Researcher: The target is a winged helix-turn-helix domain-containing protein from Bacteroidota.

Target sequence: MNKKSIGTNAGIIWNLLNNNQRWNIKQLCKNSGLSEKEVYSAIGWLARENKIEIEKSSDGDEDFYLVIEYYF

Starting antibody Fv, numbered sequentially along each chain: VH: EVQLVESGAEVKKPGSSVKVSCMASGGNFNNLGISWVRQAPGQGLEWMGGIILIVDLINYAQKFQGRVTITADASTSTVYMELSSLRSEDTAVYYCARIQQYYSQGGSGSILDVWGQGTTVTVSS VL: QSALTQPASLSGSPGQSITISCSGSSSDTLDYTIVSWYQQHPGKAPKLIIYDDKKASSGVSDRLSGSKSGTTASLTISGLQAEDEADYYCSSNEPNSSRVFGGGTKLTVL

Predicted structure:
Amino acid sequence: MNKKSIGTNAGIIWNLLNNNQRWNIKQLCKNSGLSEKEVYSAIGWLARENKIEIEKSSDGDEDFYLVIEYYF
Amino acid sequence: EVQLVESGAEVKKPGSSVKVSCMASGGNFNNLGISWVRQAPGQGLEWMGGIILIVDLINYAQKFQGRVTITADASTSTVYMELSSLRSEDTAVYYCARIQQYYSQGGSGSILDVWGQGTTVTVSS
Amino acid sequence: QSALTQPASLSGSPGQSITISCSGSSSDTLDYTIVSWYQQHPGKAPKLIIYDDKKASSGVSDRLSGSKSGTTASLTISGLQAEDEADYYCSSNEPNSSRVFGGGTKLTVL
């Protein structure tokens, strides 16, 4: 796993979330075919870019969804 | 088809302000985004700031923070850029350009797909 | 904040191909953003010609193409013609959604 593959995986995770979906880590792994390590690294990339929100549910799981950002 | 028409050339003294207008036609003004880009003689393009009307967002380049103000008037379909405390190095052509958002799997960002003709501002004593 | 680096000038002979590079200041700046290219003839406003690998419109020559790999975006002009002589700028957004331009490349057709 390197910077290029993390960036590519970030695009995959972004596309899965792009339909106003809120998914947990299990759903992201299943629908991407990526390992949990690969998914979390991609989420880290998206979080640094401010493209994703991470929200803790009442049962302690994490849910992920996209931030809509406007560019100048 | 959107078109952008800017106000005419200005000659200004140091310390004064200039307000350049950018009138949009051929589209829905409430969906408009405008970036302001300047170009000093013989120099490159420099982003100054922009406005995105649908979400009421304004962003200024750090270099111009405190001196630039961008506003809009929906009744005249016009966006304005005002630069205060003018100096000789503010002599440039000032362009407005329409912002279009682009969201894709490979990346996100914007493009400047329609440009005004430019407004020459000359700052001299 | 990252800057975009372009060569200041390039030249080529009619019929040749040239490539104008646009590099971010860090390895991460271009992988997740789009890069757009603007052509400016003397005395004219800039014109969007390419964004990522797409032509801006059908009016843009098929001789122009864009690509991006890692931290570098490239504009390639094949079959170089006198009309291609212009200044070329790359541009992208920063993480804070602001915009930056490369320093520009003066292309001369000899």
């Amino acid at each position: 796993m390197n910077k290029k593959s993390i960036g590519t995986n970030a695009g995959i995770i972004w596309n899965l979330l792009n339909n106003n979906q809120r998914w947990n880590i299990k759903q992201l792994c299943k629908n991407s075919g990526l390992s949990e390590k690969e998914v979390y690294s991609a989420i880290g990339w998206l979080a640094r870019e401010n493209k994703i929100e991470i929200e803790k549910s009442s049962d302690g799981d994490e849910d992920f969804y996209l931030v809509i950002e406007y560019y100048f | 088809e959107v078109q952008l028409v800017e106000s005419g050339a200005e000659v200004k003294k140091p310390g004064s302000s200039v307000k350049v207008s950018c009138m949009a036609s051929g589209g829905n003004f409430n969906n408009l985004g405008i970036s302001w880009v300047r170009q000093a003689p013989g120099q490159g393009l420099e982003w100054m700031g922009g406005i995105i009307l649908i979400v009421d967002l304004i962003n200024y380049a750090q270099k111009f923070q405190g001196r630039v103000t961008i506003t809009a008037d929906a009744s005249t379909s016009t966006v304005y850029m005002e630069l205060s405390s003018l100096r000789s190095e503010d002599t440039a052509v000032y362009y407005c350009a329409r912002i279009q958002q682009y969201y894709s799997q490979g990346g996100s960002g914007s493009i400047l797909d329609v440009w005004g003709q430019g407004t020459t501002v000359t700052v001299s004593s | 904040q990252s800057a975009l680096t372009q060569p200041a000038s390039l030249s080529g002979s009619p019929g040749q191909s040239i490539t104008i590079s646009c590099s971010g200041s860090s390895s991460d700046t271009l992988d997740y953003t789009i890069v757009s290219w603007y052509q400016q003839h003397p005395g004219k406003a800039p014109k969007l010609i390419i964004y990522d690998d797409k032509k801006a419109s059908s009016g843009v020559s098929d001789r122009l193409s864009g690509s991006k790999s890692g931290t570098t975006a490239s504009l390639t002009i094949s079959g170089l013609q006198a009309e291609d002589e212009a200044d070329y700028y790359c541009s992208s957004n920063e993480p804070n959604s602001s915009r930056v331009f490369g320093g520009g490349t003066k292309l001369t057709v000899l």

Modeller: Every structure and binding change here is predicted by a model, not measured.

Researcher: With H: and L: marking the antibody's heavy and light chains, and target residues unprefixed, what is the expected outcome of H:G50T, H:S104R and L:N93T?

Modeller: The parent has no reliable pose, so its contacts are unknown. Binding is likely impaired, and the parent stays. The mutant cannot be placed either, leaving the loss unexplained.

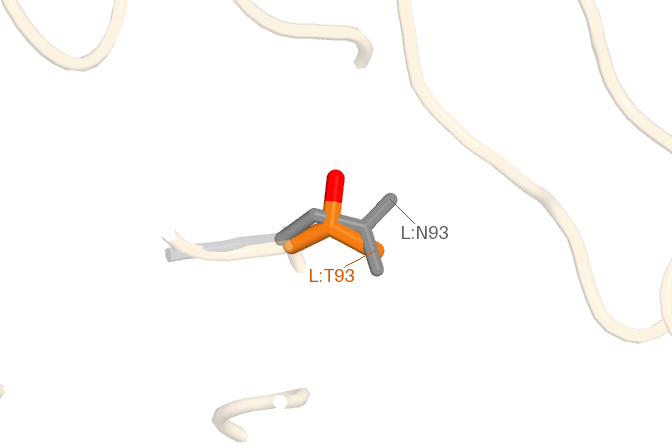
L:N93T, with no target residue near enough to draw; close-ups show old side chains in gray, new ones in orange and target residues in blue. Only one of the repeated predictions is pictured each time, with dashes for its possible hydrogen bonds; the text counts only contacts that most of the models share.

Researcher: Are H:G50K, H:I58S and H:G109Q likely to harm binding?

Modeller: Yes, likely harmful, so we drop them. The pose remains uncertain. Replacing glycines adds bulk and restricts the backbone, which might matter in CDR-H2 or CDR-H3.

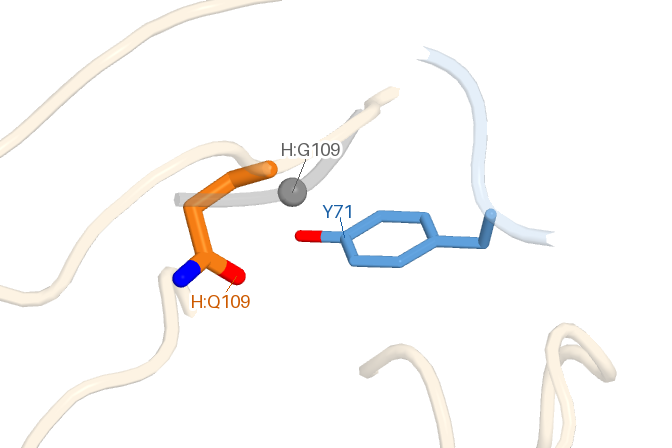
H:G109Q with target Y71.

Researcher: Would you keep or drop H:I58V, L:D28S and L:P95Y?

Modeller: Predicted binding hardly shifts, so we stay with the parent. Neither design settles on the target well enough to assign contacts.

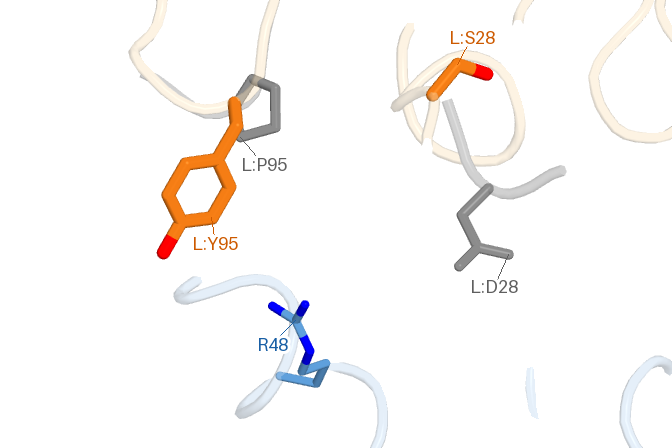
L:D28S and L:P95Y with target R48.

Researcher: What do you expect from H:S35G, H:I52N and H:Y103H, one in each heavy-chain CDR?

Modeller: Binding is likely comparable, and they are not carried forward. A pose does emerge: H:N52 packs against target Y70 and hydrogen-bonds to it, H:H103 lies against Y71, and H:G35 makes no consistent contact. Those contacts bring no clear predicted gain.

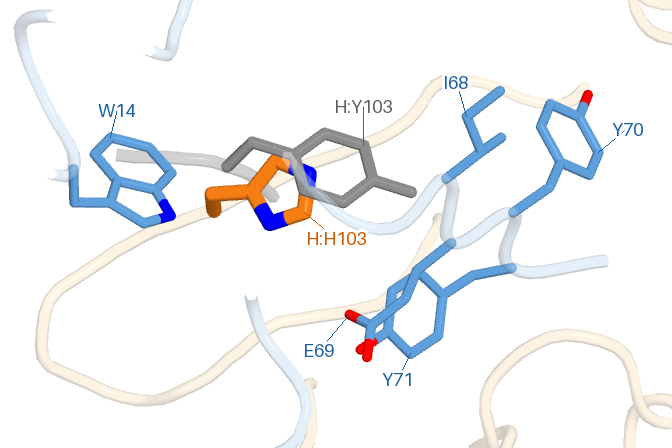
H:Y103H with target W14, I68, E69, Y70 and Y71.

Researcher: Would H:V55A, H:S108A and H:S110G hurt?

Modeller: No, they are likely neutral, and the parent stands. All three trim side chains, but without a dependable pose for either design, this says little about what a settled interface needs.

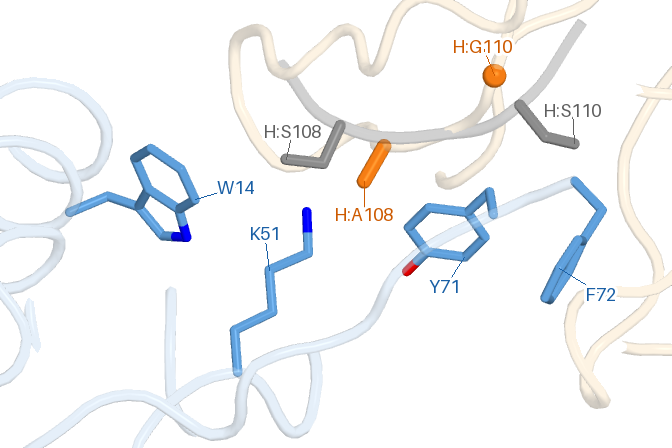
H:S108A and H:S110G with target W14, K51, Y71 and F72.

Researcher: Keep or drop H:G50L, H:Y103S and L:P95L?

Modeller: Drop them; predicted binding suffers, and the pose is still unresolved. Each mutant that enlarges H:G50 has fared worse so far, though losing the ring at H:103 could also matter here.

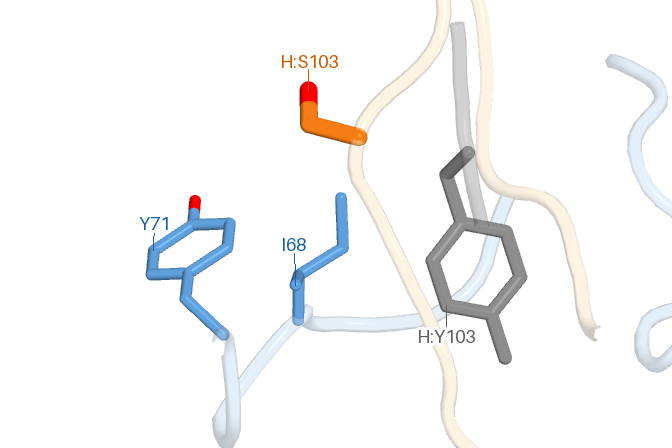
H:Y103S with target I68 and Y71.

Researcher: How should H:I52L, H:I54V and H:L57F, all in CDR-H2, compare with the parent?

Modeller: Binding is likely improved, and this mutant becomes the parent. It has a defined pose, with H:L52 against target Y70 and F72, H:V54 against N19, and H:F57 just brushing F72. The reshaped hydrophobic loop plausibly suits the target's aromatic tail, although no single mutation can take the credit.

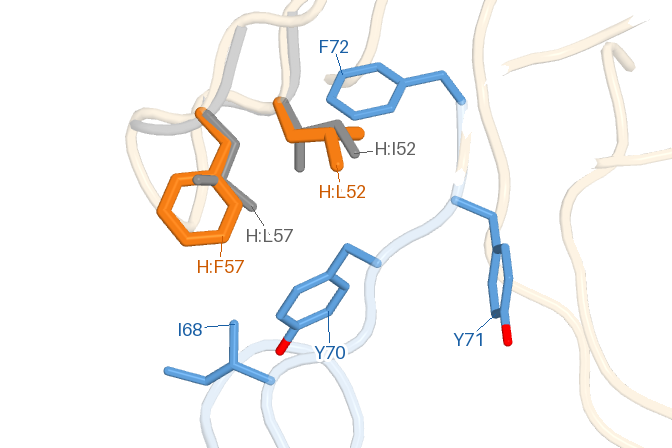
H:I52L and H:L57F with target I68, Y70, Y71 and F72.

Researcher: Consider H:I99L, H:S108G and L:N93D. In the parent, H:I99 packs against F72, and H:S108 hydrogen-bonds to K51 and Y71. L:N93 touches Y71 and hydrogen-bonds to the F72 backbone. Is changing them harmful?

Modeller: Yes, likely harmful, so the parent stays. The pose becomes uncertain again. Glycine lacks serine's hydroxyl, and leucine branches differently from isoleucine. Aspartate cannot donate a side-chain hydrogen bond and may be repelled by the carboxylate at F72, where the modelled target ends. Any of these could contribute.

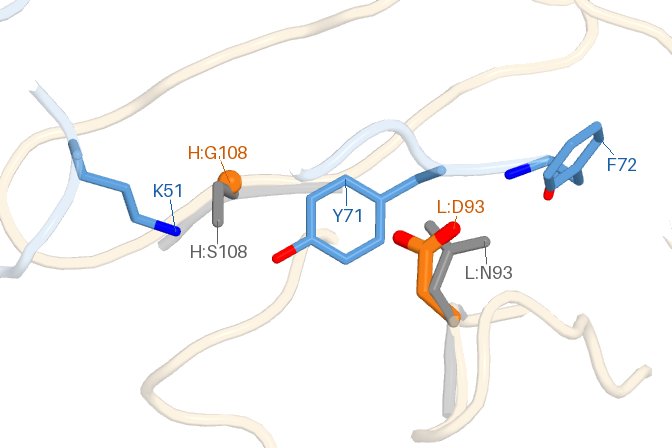
L:N93D and H:S108G with target K51, Y71 and F72.

Researcher: Would you keep H:V55I, H:S110P and L:N93S? H:V55 rests on Y70, while H:S110 and L:N93 each touch Y71 and hydrogen-bond to the F72 backbone.

Modeller: Keep them; predicted binding improves, giving a new parent. H:P110 packs against Y70, Y71 and F72. L:S93 retains the backbone hydrogen bond and now touches Y70, while H:I55 meets Y71.

The neighbours adjust too. H:L52 trades Y70 for Y71, H:F57 gains Y71 and H:V54 gains N20, while H:Q101 loses its packing on Y70 and its bond to the Y71 backbone. Proline often packs well against aromatic rings and may stiffen CDR-H3, but the gain belongs to the set.

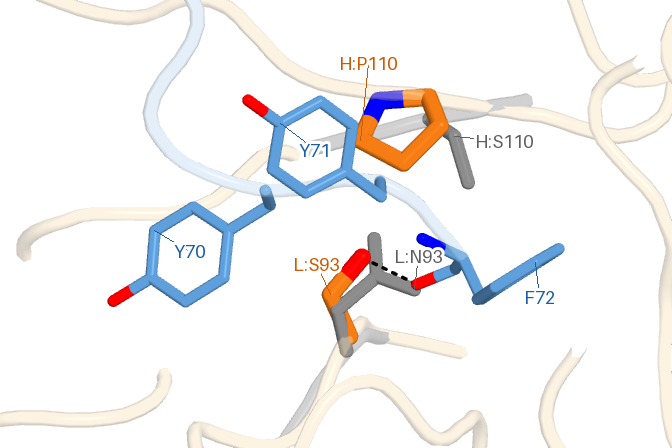
H:S110P and L:N93S with target Y70, Y71 and F72.

Researcher: What is the outlook for H:G50F, H:F57T and H:Q105N? H:G50 grazes F72, H:F57 lies against Y71 and F72, and H:Q105 contacts W45.

Modeller: Binding is likely impaired by a large margin, so we discard them. No trustworthy pose remains. Threonine cannot supply a ring's broad packing surface, and phenylalanine at H:50 may crowd the space F72 occupies. Crowding would fit the earlier threonine, lysine and leucine mutants there too.

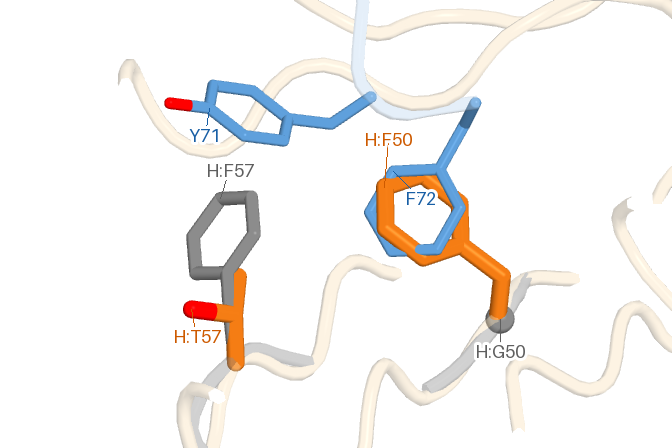
H:F57T and H:G50F with target Y71 and F72.

Researcher: Do H:I99Y, L:S93Y and L:S98V risk harming binding? H:I99 packs against F72, L:S93 touches Y70 and bonds to the F72 backbone, and L:S98 only skims F72.

Modeller: Yes, they are likely very harmful, and the parent is retained. The model can no longer place the antibody with confidence. All three add bulk around F72, so overfilling its pocket is a reasonable inference.

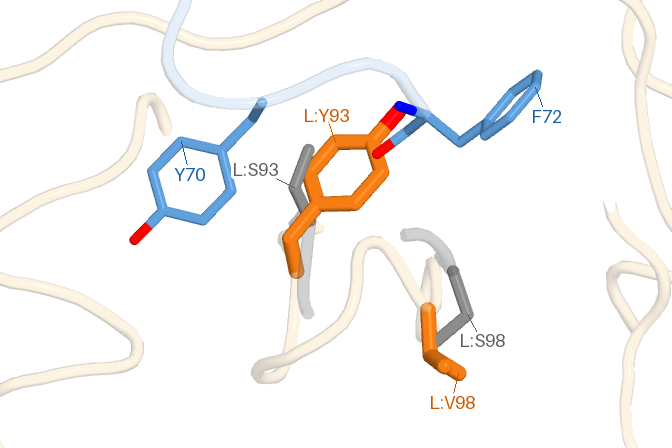
L:S93Y and L:S98V with target Y70 and F72.

Researcher: Keep or drop H:F57L, H:P110A and L:E94R? H:F57 meets Y71 and F72, H:P110 meets both of those and Y70, and L:E94 has only a glancing contact with Y70.

Modeller: Drop them; predicted binding suffers badly. The pose shifts, leaving H:L57 with F72 alone and H:A110 with Y71 alone, while L:R94 merely brushes the two tyrosines. H:L52 and H:I55 switch from Y71 to Y70, H:V54 loses N20, and H:Q101 regains its bond to the Y71 backbone. Removing both rings probably loosens the packing around the tail more than the new contacts can repay.

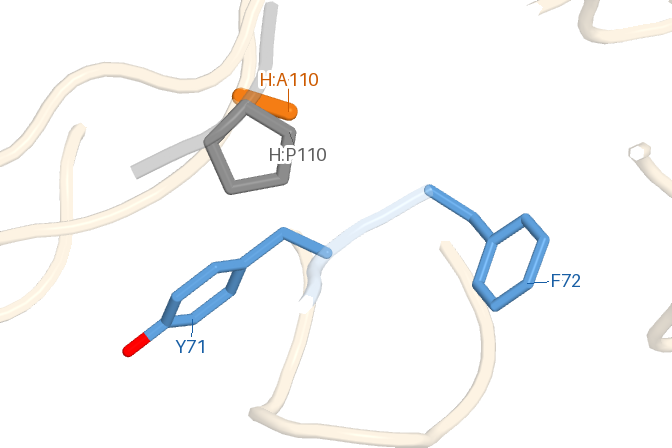
H:P110A with target Y71 and F72.

Researcher: How do you expect H:F57V, H:I99L and H:Y102R to fare? Besides H:F57 on Y71 and F72, these affect H:I99 on F72 and H:Y102, which is at the fringe of W14.

Modeller: Binding is likely impaired, so the parent is unchanged. H:L99 still packs against F72, and H:R102 still just reaches W14. H:V57 touches Y70 and F72 but not Y71, which H:L52 also loses. H:Q101 gives up its packing on I68 and its hydrogen bond to the Y70 backbone. Every replacement of H:F57 has accompanied a loss, suggesting that its ring helps seat Y71.

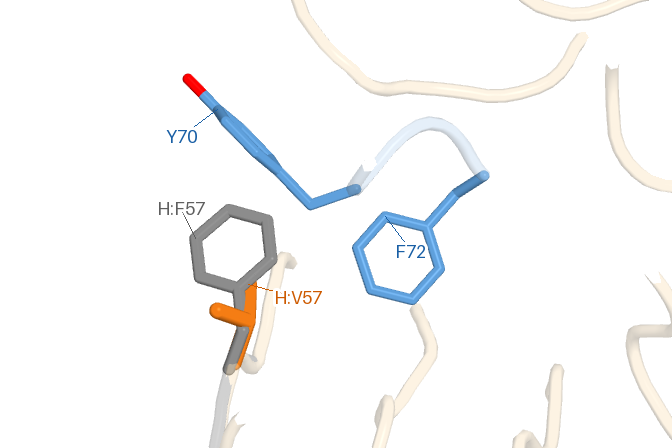
H:F57V with target Y70 and F72.

Researcher: Are H:Q105G, L:T29N and L:P95K likely to be detrimental? H:Q105 packs against W45, L:T29 has no persistent target contact, and L:P95 grazes Y70.

Modeller: No, likely beneficial, and this is the new parent. L:K95 packs against Y70, while H:G105 gives up W45 and lightly touches E49. L:N29 makes no lasting contact. Lysine's long aliphatic stem can lie along a tyrosine ring, and glycine may let CDR-H3 turn more easily, but their contributions cannot be separated. The W45 contact appears dispensable.

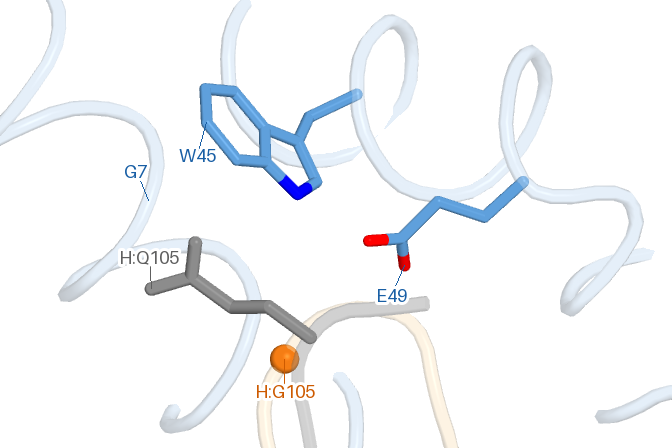
H:Q105G with target G7, W45 and E49.

Researcher: Would you keep H:Y102D, H:P110A and L:S93R? H:Y102 is in marginal contact with W14, H:P110 packs against all three tail aromatics, and L:S93 touches Y70 and bonds to the F72 backbone.

Modeller: Drop them; predicted binding falls sharply, and the pose is no longer reliable. Alanine again removes the proline ring, and arginine may be too long for the space that serine occupies. The new negative charge at H:102 could also play a part.

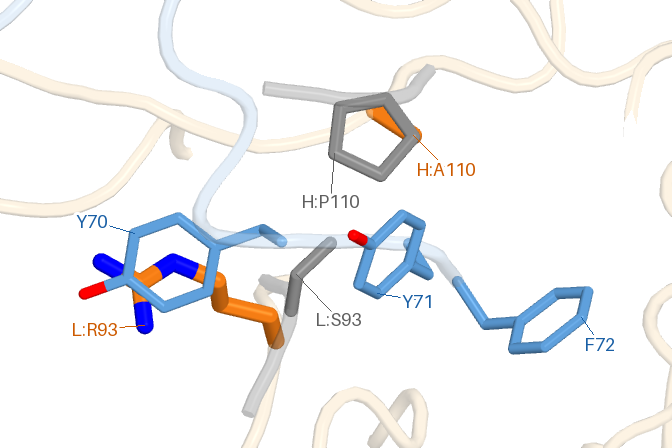
H:P110A and L:S93R with target Y70, Y71 and F72.

Researcher: What is the forecast for H:I51R, H:P110L and L:S93G? H:I51 only just reaches F72, and the other two hold the tail as before.

Modeller: Binding is likely severely impaired, so we keep the parent. The mutant has no dependable pose. Leucine is hydrophobic but lacks proline's shape and backbone constraint, while glycine removes the hydroxyl at L:93. Arginine at H:51 may also disturb the base of CDR-H2.

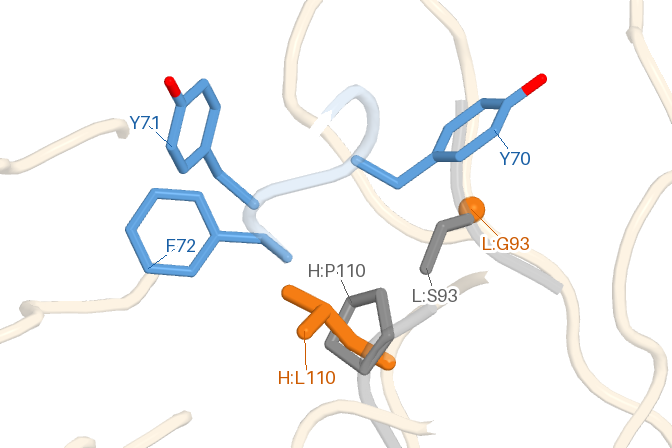
H:P110L and L:S93G with target Y70, Y71 and F72.

Researcher: Which design is best overall?

Modeller: The current parent, carrying H:I52L, H:I54V, H:V55I, H:L57F, H:Q105G, H:S110P, L:T29N, L:N93S and L:P95K. It is predicted to bind far better than the start, with moderate confidence in the interface.

Final sequences: VH: EVQLVESGAEVKKPGSSVKVSCMASGGNFNNLGISWVRQAPGQGLEWMGGILLVIDFINYAQKFQGRVTITADASTSTVYMELSSLRSEDTAVYYCARIQQYYSGGGSGPILDVWGQGTTVTVSS VL: QSALTQPASLSGSPGQSITISCSGSSSDNLDYTIVSWYQQHPGKAPKLIIYDDKKASSGVSDRLSGSKSGTTASLTISGLQAEDEADYYCSSSEKNSSRVFGGGTKLTVL

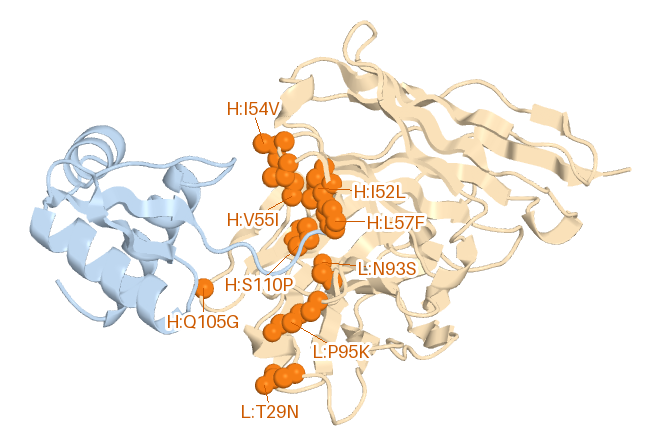
The final complex, with the target in pale blue, the antibody in pale orange and side chains that differ from the start as orange spheres.

Researcher: What does this target want from a binder?

Modeller: The predictions favor a snug, largely hydrophobic cradle for the target's Y70, Y71 and F72. That means an aromatic ring at H:57, aliphatic side chains at H:52, H:55 and H:99, and proline at H:110. H:W47, H:N59 and L:R99 also line the space around F72, while L:T33 and L:K95 flank Y70. At L:93 they favor serine, small and able to hydrogen-bond to the F72 backbone.

CDR-H3 extends the modelled interface with side chains that both pack and hydrogen-bond. H:Q101 lies against W14 and I68 and bonds to N18 and the Y70 backbone. H:Y103 packs against G11, W14, L46 and E49 and bonds to E49, as does the H:G106 backbone. H:S108 touches W14 and bonds to K51.

The predictions argue against enlarging H:G50, replacing H:I99, removing the ring at H:57 or H:110, or putting a bulky residue, a charge or glycine at L:93. Since mutations always came in groups, each of these preferences is an inference.